# Mutating an antibody Fv against an ABM domain-containing protein from Catenulispora

Target sequence: MSILSHARFTASEGQTESFERIIAELAARAIAEPGTLMYRFFRGTPGTYAVIEQYADAEAAQAHQAANADLLAQIDGCTKEVSITLHGPVGPEIREWAQQAPNVTLFEEPI

Starting Fv: VH: QVQLVQSGAEVKKPGASVKVSCKVSGYGAGYYPAHWVRQAPGKGLEWMGGFFLYPGGPIYAQKFQGRVTMTEDTSTDTAYMELSSLRSEDTAVYYCATTPISGSGRHTFDPWGRGTLVTVSS VL: QSALTQPPSASGSPGQSVTISCTGTSSDVGGFNYVSWYQQHPGKAPKLMIYEVSKRASGVPDRFSGSKSGNTASLTVSGLQAEDEADYYCSSFDLEEAEYVFGTGTKVTVL

Computed backbone of the complex, before any changes:
Amino acid sequence: MSILSHARFTASEGQTESFERIIAELAARAIAEPGTLMYRFFRGTPGTYAVIEQYADAEAAQAHQAANADLLAQIDGCTKEVSITLHGPVGPEIREWAQQAPNVTLFEEPI
Amino acid sequence: QVQLVQSGAEVKKPGASVKVSCKVSGYGAGYYPAHWVRQAPGKGLEWMGGFFLYPGGPIYAQKFQGRVTMTEDTSTDTAYMELSSLRSEDTAVYYCATTPISGSGRHTFDPWGRGTLVTVSS
Amino acid sequence: QSALTQPPSASGSPGQSVTISCTGTSSDVGGFNYVSWYQQHPGKAPKLMIYEVSKRASGVPDRFSGSKSGNTASLTVSGLQAEDEADYYCSSFDLEEAEYVFGTGTKVTVL
């Protein structure tokens, strides 16, 4: 049903100002996305961040990625480490990606 | 040692498409997100696009948007780059290269494939 | 998008030093510590020499060094040897364009 994503980032040295500017724009865009139910960033210890994302379904998660590929690539450019935990029925495309990426953990079955 | 093994040289006519492959081979299997860089004869290196871990899909350089498609086949550990509507200025050596997914050296290209010459002529 | 600017050539005698500049903007070289340098011999693929501005790749001799100031990165090759004759390219990530960018290349000649 819903797709839940938790991503954790360590920003590259000297890149926290850029990282925070980019995530502010990304959060503003996410408000306009009909299938994006929640999109919230949090600051951790200095240089670390987390985002909590909720999508209506796998199609909505893919739509978010497609619509924001530019900003997501910019975030990746400011990032030294990223880890992602995905929850819910992500579908075959996201599953294949998650299974090959060692920094992605997948939990598909709800209890 | 991880090696990137590319498909052989190709000769194409203007307007055609070309698909170049890049297979991950060697010890220490894992995910090696592919990037594609081309070099026209006597010219410099030009990044075409590649796979970013976040957002988890291909990003194309704006110059090639609409003409390039990059895919990965996890069952064969092979990446592909397809360039359509070929012109004579697309004659170049096409390299695949990979970047670490985390840690030191992230956002560098190491290793590189040996390159695939694509010649576009009438 | 613009390539990073490098001098087209540089030369030195064996045992001398050469320094190659790589000039970009605040959105690439100036804003990021992901400047890398690649050596390319004729007919060969590029080889990573320097990453993260100043770190040497495995097996690269310490006569290769890198630095950055403002929007300009530099590669210095000291103690020039015949095998150092090659083309050299810098690279960075352009945050605004979300693209990797290479320098125009410098042909180093050992006299």

The site centred on a helical stretch of the target around Asp76 and Gly77 and the strand that follows it. CDR-H2 reached toward Phe9, Leu72 and Ile84, CDR-H3 lay along Asp76 to Glu81, and VL met Ser12, Gln15 and Gln74. Binder residues always carry VH or VL here, and unprefixed residues belong to the target. Numbering is sequential along each chain and follows no antibody scheme.

All structures and effects on binding were computed, and none was measured. Each candidate was made from, and compared with, the best design up to that point, called the incumbent.

## 1. VH Y31F

VH Tyr31, in CDR-H1, rested against Gln100 and Pro102. In the Y31F variant, predicted recognition of the target improved over the starting design, and this candidate became the incumbent.

Without the hydroxyl, the ring kept Pro102 but left Gln100, and VH Tyr54 lost a hydrogen bond to Glu53. An aromatic face suits proline, but both side chains offer one, so the contacts did not explain the gain.

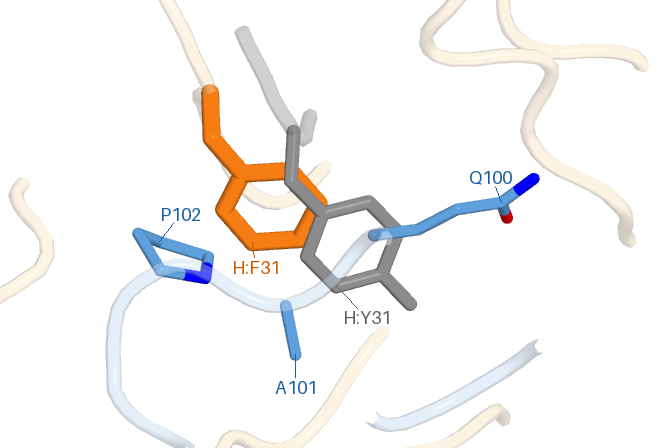
VH Y31F beside Gln100, Ala101 and Pro102, with the old side chain in gray, the new one in orange and target residues in blue. Throughout, dashed lines are the polar contacts of just the one model drawn; a bond that most other predictions lack is treated as absent in the text.

## 2. VL F32M

VL Phe32, in CDR-L1, lay against Gln15. Modelled binding of the F32M variant showed a large gain over the incumbent, and the mutation was carried forward.

The methionine also touched Gln15, while VL Leu95 picked up a contact with Cys78. A flexible side chain may have let the neighbouring loops settle better than a rigid ring did, although so small a change in contacts hardly accounted for the size of the effect.

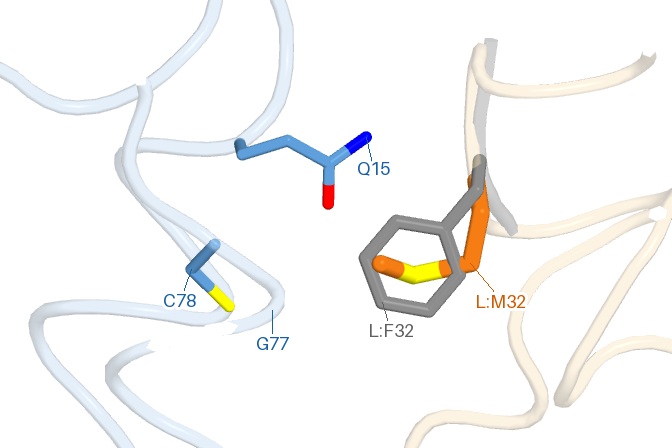
VL F32M with Gln15, Gly77 and Cys78.

## 3. VH R106K

VH Arg106, in CDR-H3, formed a salt bridge with Asp76 and hydrogen bonds to the Asp76 and Thr79 backbone. It also bonded to the Thr79 side chain and leaned on Lys80. The R106K variant's affinity was estimated to be far lower than the incumbent's, and it was dropped.

Lysine kept the salt bridge and backbone bonds but lost the Thr79 side chain and Lys80, and CDR-H2 contacts shifted. Charge alone was apparently insufficient. Arginine's broad, flat guanidinium group can probably serve more partners at once than lysine's amine.

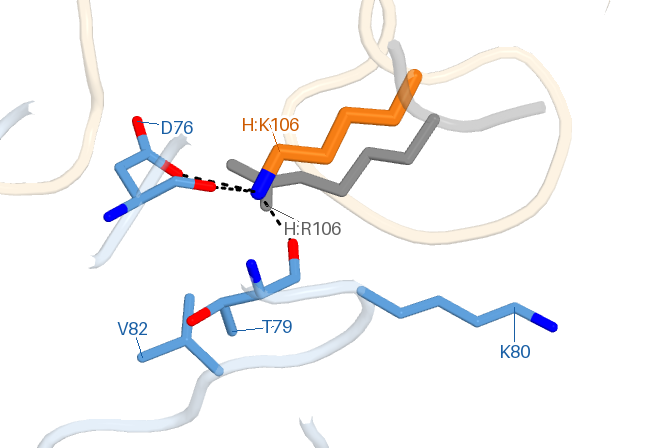
VH R106K with Asp76, Thr79, Lys80 and Val82.

## 4. VH H107F

VH His107, next along CDR-H3, hydrogen-bonded to the backbone of Asp76 and Thr79 and covered Gly77. H107F was predicted to be a strongly affinity-reducing change and was not kept.

Phenylalanine sat against Asp76 and Gly77, but its ring has no nitrogen with which to make those bonds. Backbone groups exposed at the end of a helix need polar partners, and covering them with hydrocarbon was probably costly.

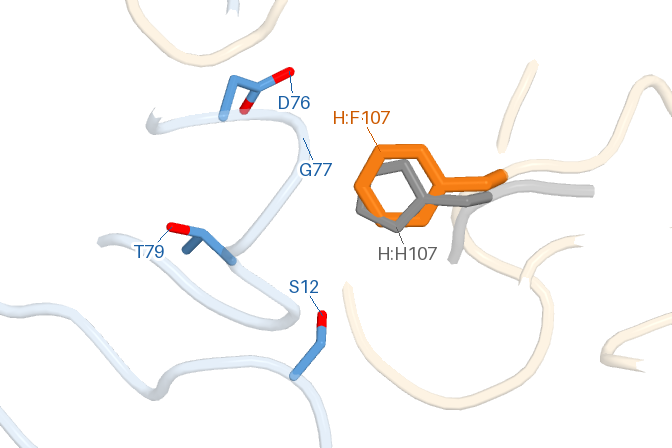
VH H107F with Ser12, Asp76, Gly77 and Thr79.

## 5. VH F52Y + VH L53M

In CDR-H2, VH Phe52 contacted Ala73 and Asp76, while VH Leu53 only grazed Asp76 and Asn103. With the incumbent as the baseline, the pair raised predicted affinity, and both mutations were carried forward.

VH Tyr52 retained the old ring's partners. VH Met53 reached Pro102 and Asn103, and its backbone hydrogen-bonded to Asp76 and Asn103. The loop may thus have linked the helix to the target's C-terminal segment more snugly, but neither mutation was tested alone, so the credit belonged to the pair.

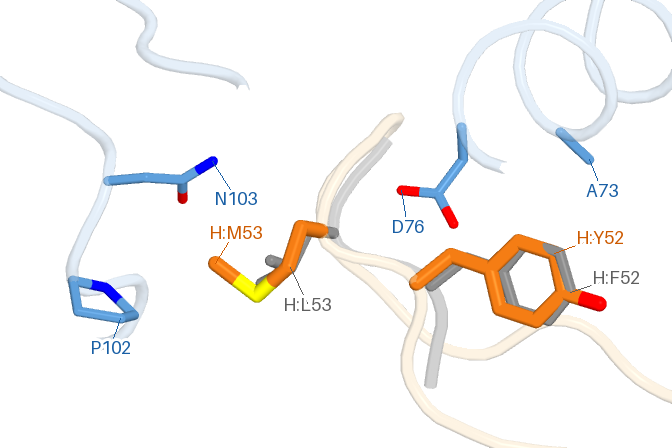
VH F52Y + VH L53M with Ala73, Asp76, Pro102 and Asn103.

## 6. VH Y52N

VH Tyr52 spanned Ala73 and Asp76 on the helix. In the Y52N variant, computed recognition of the target was poorer than in the incumbent, which stayed in place.

The shorter asparagine touched only Asp76, and VH Met53 lost its backbone bonds and its contact with Pro102. An aromatic ring here probably both covered the methyl group of Ala73 and helped position the loop.

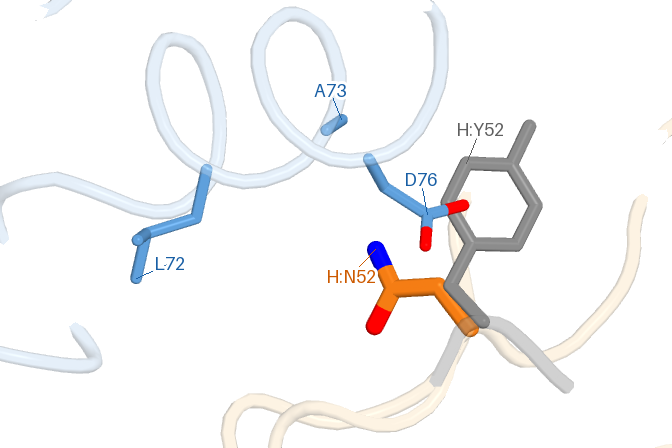
VH Y52N with Leu72, Ala73 and Asp76.

## 7. VL F93D

VL Phe93, in CDR-L3, lay over Gly77. For F93D, the predicted result was a large loss of binding relative to the incumbent, and the candidate was discarded.

The complex could not be modelled reliably, so no new contacts could be assigned. Glycine leaves a flat patch that a ring can cover, and a carboxylate there would plausibly be hard to bury, especially near Asp76.

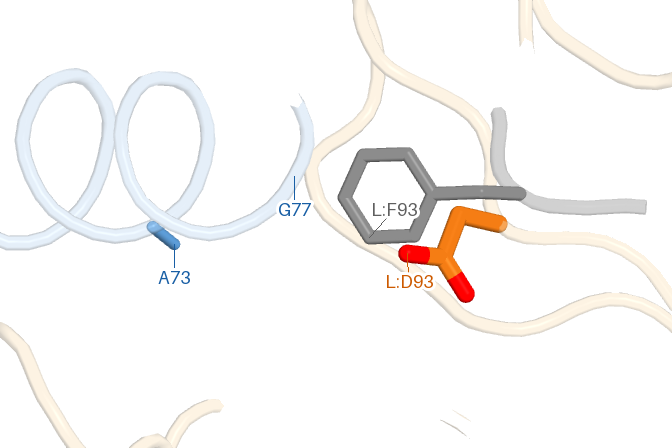
VL F93D with Ala73 and Gly77.

## 8. VH S102N + VH G103P

In CDR-H3, VH Ser102 touched Glu81, and VH Gly103 made a backbone-to-backbone hydrogen bond with Lys80. The double variant's affinity was estimated to be much lower than the incumbent's, and neither mutation was kept.

VH Asn102 found no stable partner. VH Pro103 lay against Lys80 and Glu81, but the backbone bond was gone. Proline lacks an amide hydrogen and restricts loop shape, which could have spoiled pairing with the strand, though the asparagine may also have contributed.

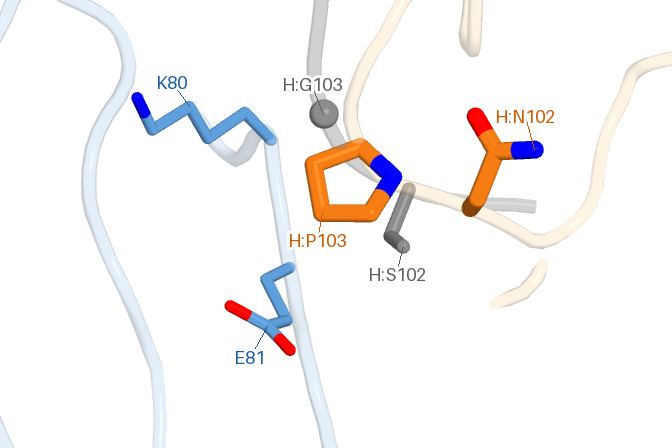
VH S102N + VH G103P with Lys80 and Glu81.

## 9. VH Y54R

VH Tyr54, in CDR-H2, nestled among Phe9, Leu72, Ile75, Val82 and Ile84, and met Asp76 through both packing and a backbone hydrogen bond. Y54R was modelled as a severely affinity-reducing change, so the incumbent stood.

Arginine retained only Leu72, the binder shifted its pose, and VH Met53 lost its backbone bonds. This largely hydrophobic pocket probably accepted an aromatic ring far more readily than a charged group that must shed water to enter.

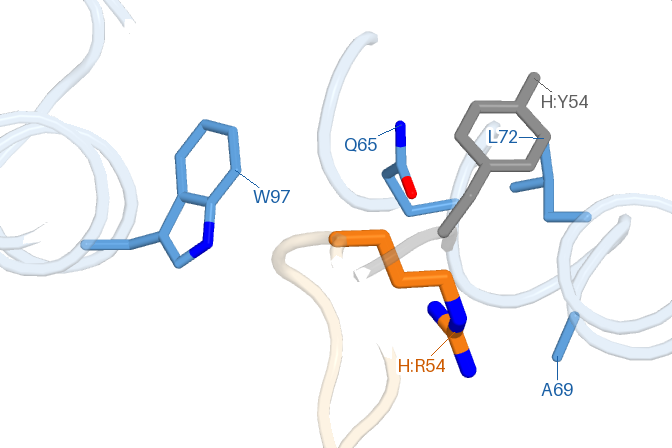
VH Y54R with Gln65, Ala69, Leu72 and Trp97, the old binder superimposed on the new pose.

## 10. VH G57A + VL F93L

VH Gly57, in CDR-H2, only brushed Trp97, while VL Phe93 covered Gly77. Against the incumbent baseline, the pair sharply lowered predicted affinity and was set aside.

VH Ala57 lay marginally against Gln65, VL Leu93 still met Gly77, and VH Met53 lost its backbone bonds. The added methyl may have disturbed a turn that needed glycine, or leucine may have covered the flat patch less well. The two effects could not be separated.

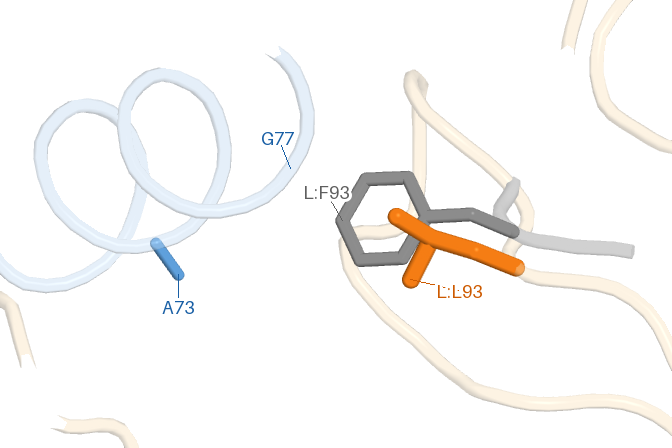
VL F93L with Ala73 and Gly77.

## 11. VH I59W + VL L95I

VH Ile59, in CDR-H2, touched Ala73. VL Leu95, in CDR-L3, fitted against Ile22, Gln74 and Cys78, with its backbone hydrogen-bonded to Gln74. In the double variant, predicted recognition was about equal to that of the incumbent, which was retained.

VH Trp59 extended to Ala69 and Asp70 as well as Ala73, and VL Ile95 preserved the leucine's contacts. Both positions seemed tolerant, although opposing effects could have cancelled. More contacts did not by themselves mean a better design.

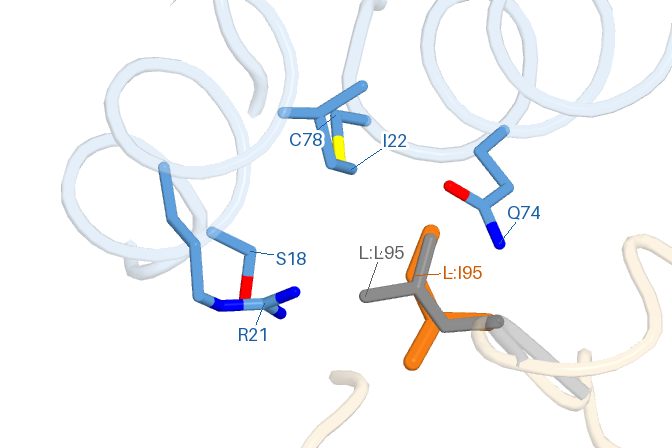
VL L95I with Ser18, Arg21, Ile22, Gln74 and Cys78.

## 12. VL N33K + VL L95A

VL Asn33, in CDR-L1, skimmed Glu13, Gly14 and Gln15, while VL Leu95 filled the space by Ile22, Gln74 and Cys78. Computed binding showed a large loss relative to the incumbent, and the pair was dropped.

No trustworthy pose emerged. Alanine would leave a hydrophobic space unfilled that leucine and isoleucine had both occupied, which offered one explanation, but the lysine could not be excluded as a cause.

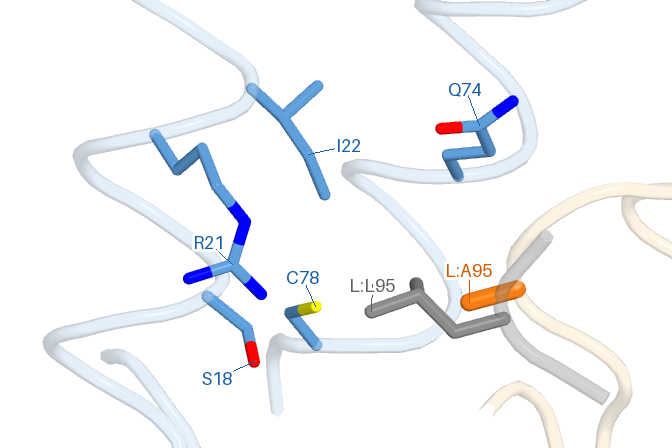
VL L95A with Ser18, Arg21, Ile22, Gln74 and Cys78.

## 13. VH G56Y + VH R106A

The backbone of VH Gly56, in CDR-H2, hydrogen-bonded to Trp97. VH Arg106 held Asp76 and the Thr79 backbone and lay against Lys80. This variant's affinity was estimated to be far below the incumbent's, and it was not kept.

In a shifted pose, VH Tyr56 contacted Gln65, Glu93 and Trp97, its backbone now bonding to Gln65. VH Ala106 lost the polar network and scarcely reached Lys80. That loss was a likely cause, given candidate 3, though the bulky tyrosine may also have displaced CDR-H2.

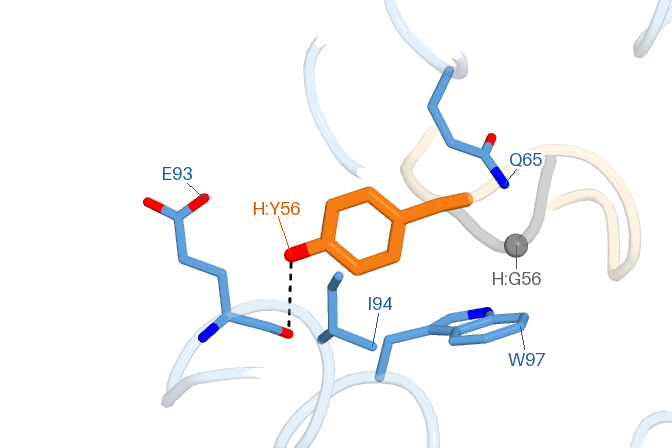
VH G56Y with Gln65, Glu93, Ile94 and Trp97, the old binder superimposed on the new pose.

## 14. VH I59M

VH Ile59 rested on Ala73. I59M was predicted to be a roughly affinity-neutral change and was not adopted.

Methionine made the same contact. Together with the tryptophan in candidate 11, this suggested that the position accepted hydrophobic side chains of quite different shapes.

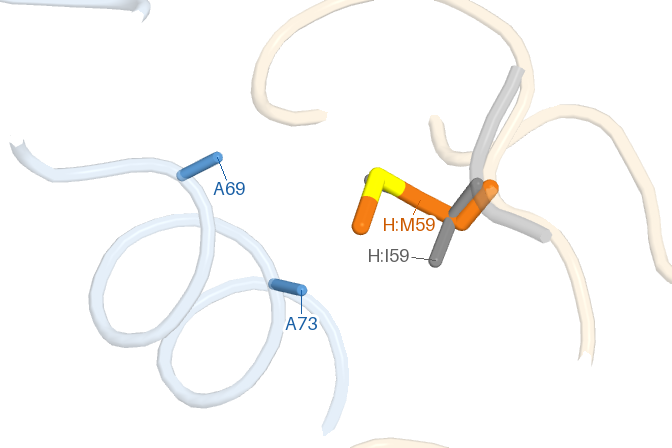
VH I59M with Ala69 and Ala73.

## 15. VH F31Y

VH Phe31 lay against Pro102, and F31Y restored the starting residue. This kept predicted affinity near the baseline, and the incumbent remained.

Tyrosine also met Pro102. Elsewhere, VH Arg106 and VL Asn33 gained hydrogen bonds while VH Gly56 lost its own. The advantage of phenylalanine in candidate 1 may therefore have depended on the surrounding sequence, and it gave no general rule against the hydroxyl.

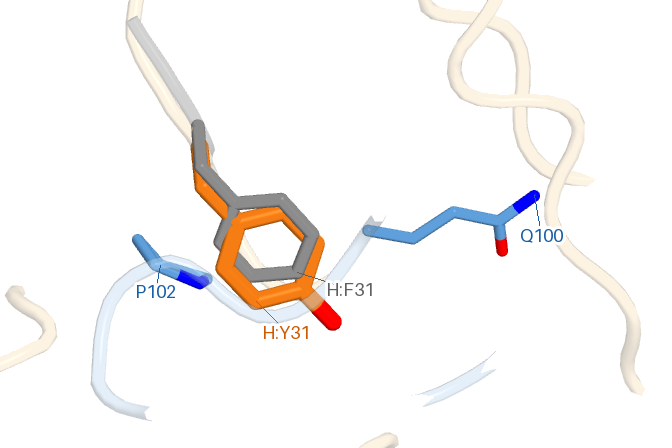
VH F31Y with Gln100 and Pro102.

## What this target wants from a binder

The best design was candidate 5, carrying VH Y31F + VH F52Y + VH L53M + VL F32M. Its interface was modelled with confidence, and its predicted binding was far better than the starting design's.

Final Fv: VH: QVQLVQSGAEVKKPGASVKVSCKVSGYGAGFYPAHWVRQAPGKGLEWMGGFYMYPGGPIYAQKFQGRVTMTEDTSTDTAYMELSSLRSEDTAVYYCATTPISGSGRHTFDPWGRGTLVTVSS VL: QSALTQPPSASGSPGQSVTISCTGTSSDVGGMNYVSWYQQHPGKAPKLMIYEVSKRASGVPDRFSGSKSGNTASLTVSGLQAEDEADYYCSSFDLEEAEYVFGTGTKVTVL

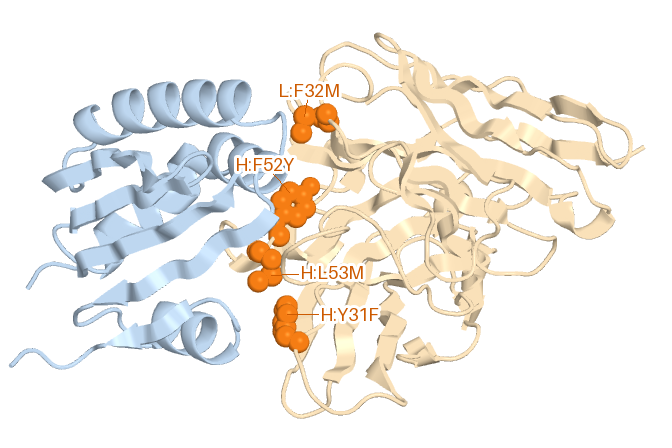
The whole final complex, with the target in pale blue, the binder in pale orange and side chains that differ from the start as orange spheres.

The predictions favored an interface with hydrophobic packing around a polar centre. VH Tyr54 filled the pocket by Phe9, Leu72 and Ile84, VL Phe93 covered Gly77, and an aromatic residue at VH 52 covered Ala73. At the centre, VH Arg106 paired with Asp76 and joined VH His107 in bonding to the Asp76 and Thr79 backbone.

Methionine was favored at VL 32 and, alongside VH Tyr52, at VH 53. Either tyrosine or phenylalanine served at VH 31 in the final background, and VH 59 tolerated varied hydrophobic residues. Evidence from paired mutations more tentatively supported leucine or isoleucine at VL 95 and keeping the glycines at VH 56, VH 57 and VH 103.

The predictions argued against putting charge at VH 54 or VL 93, shrinking the ring at VH 52, or giving up the hydrogen-bonding groups of VH Arg106 and VH His107, even for a side chain of the same charge or similar shape.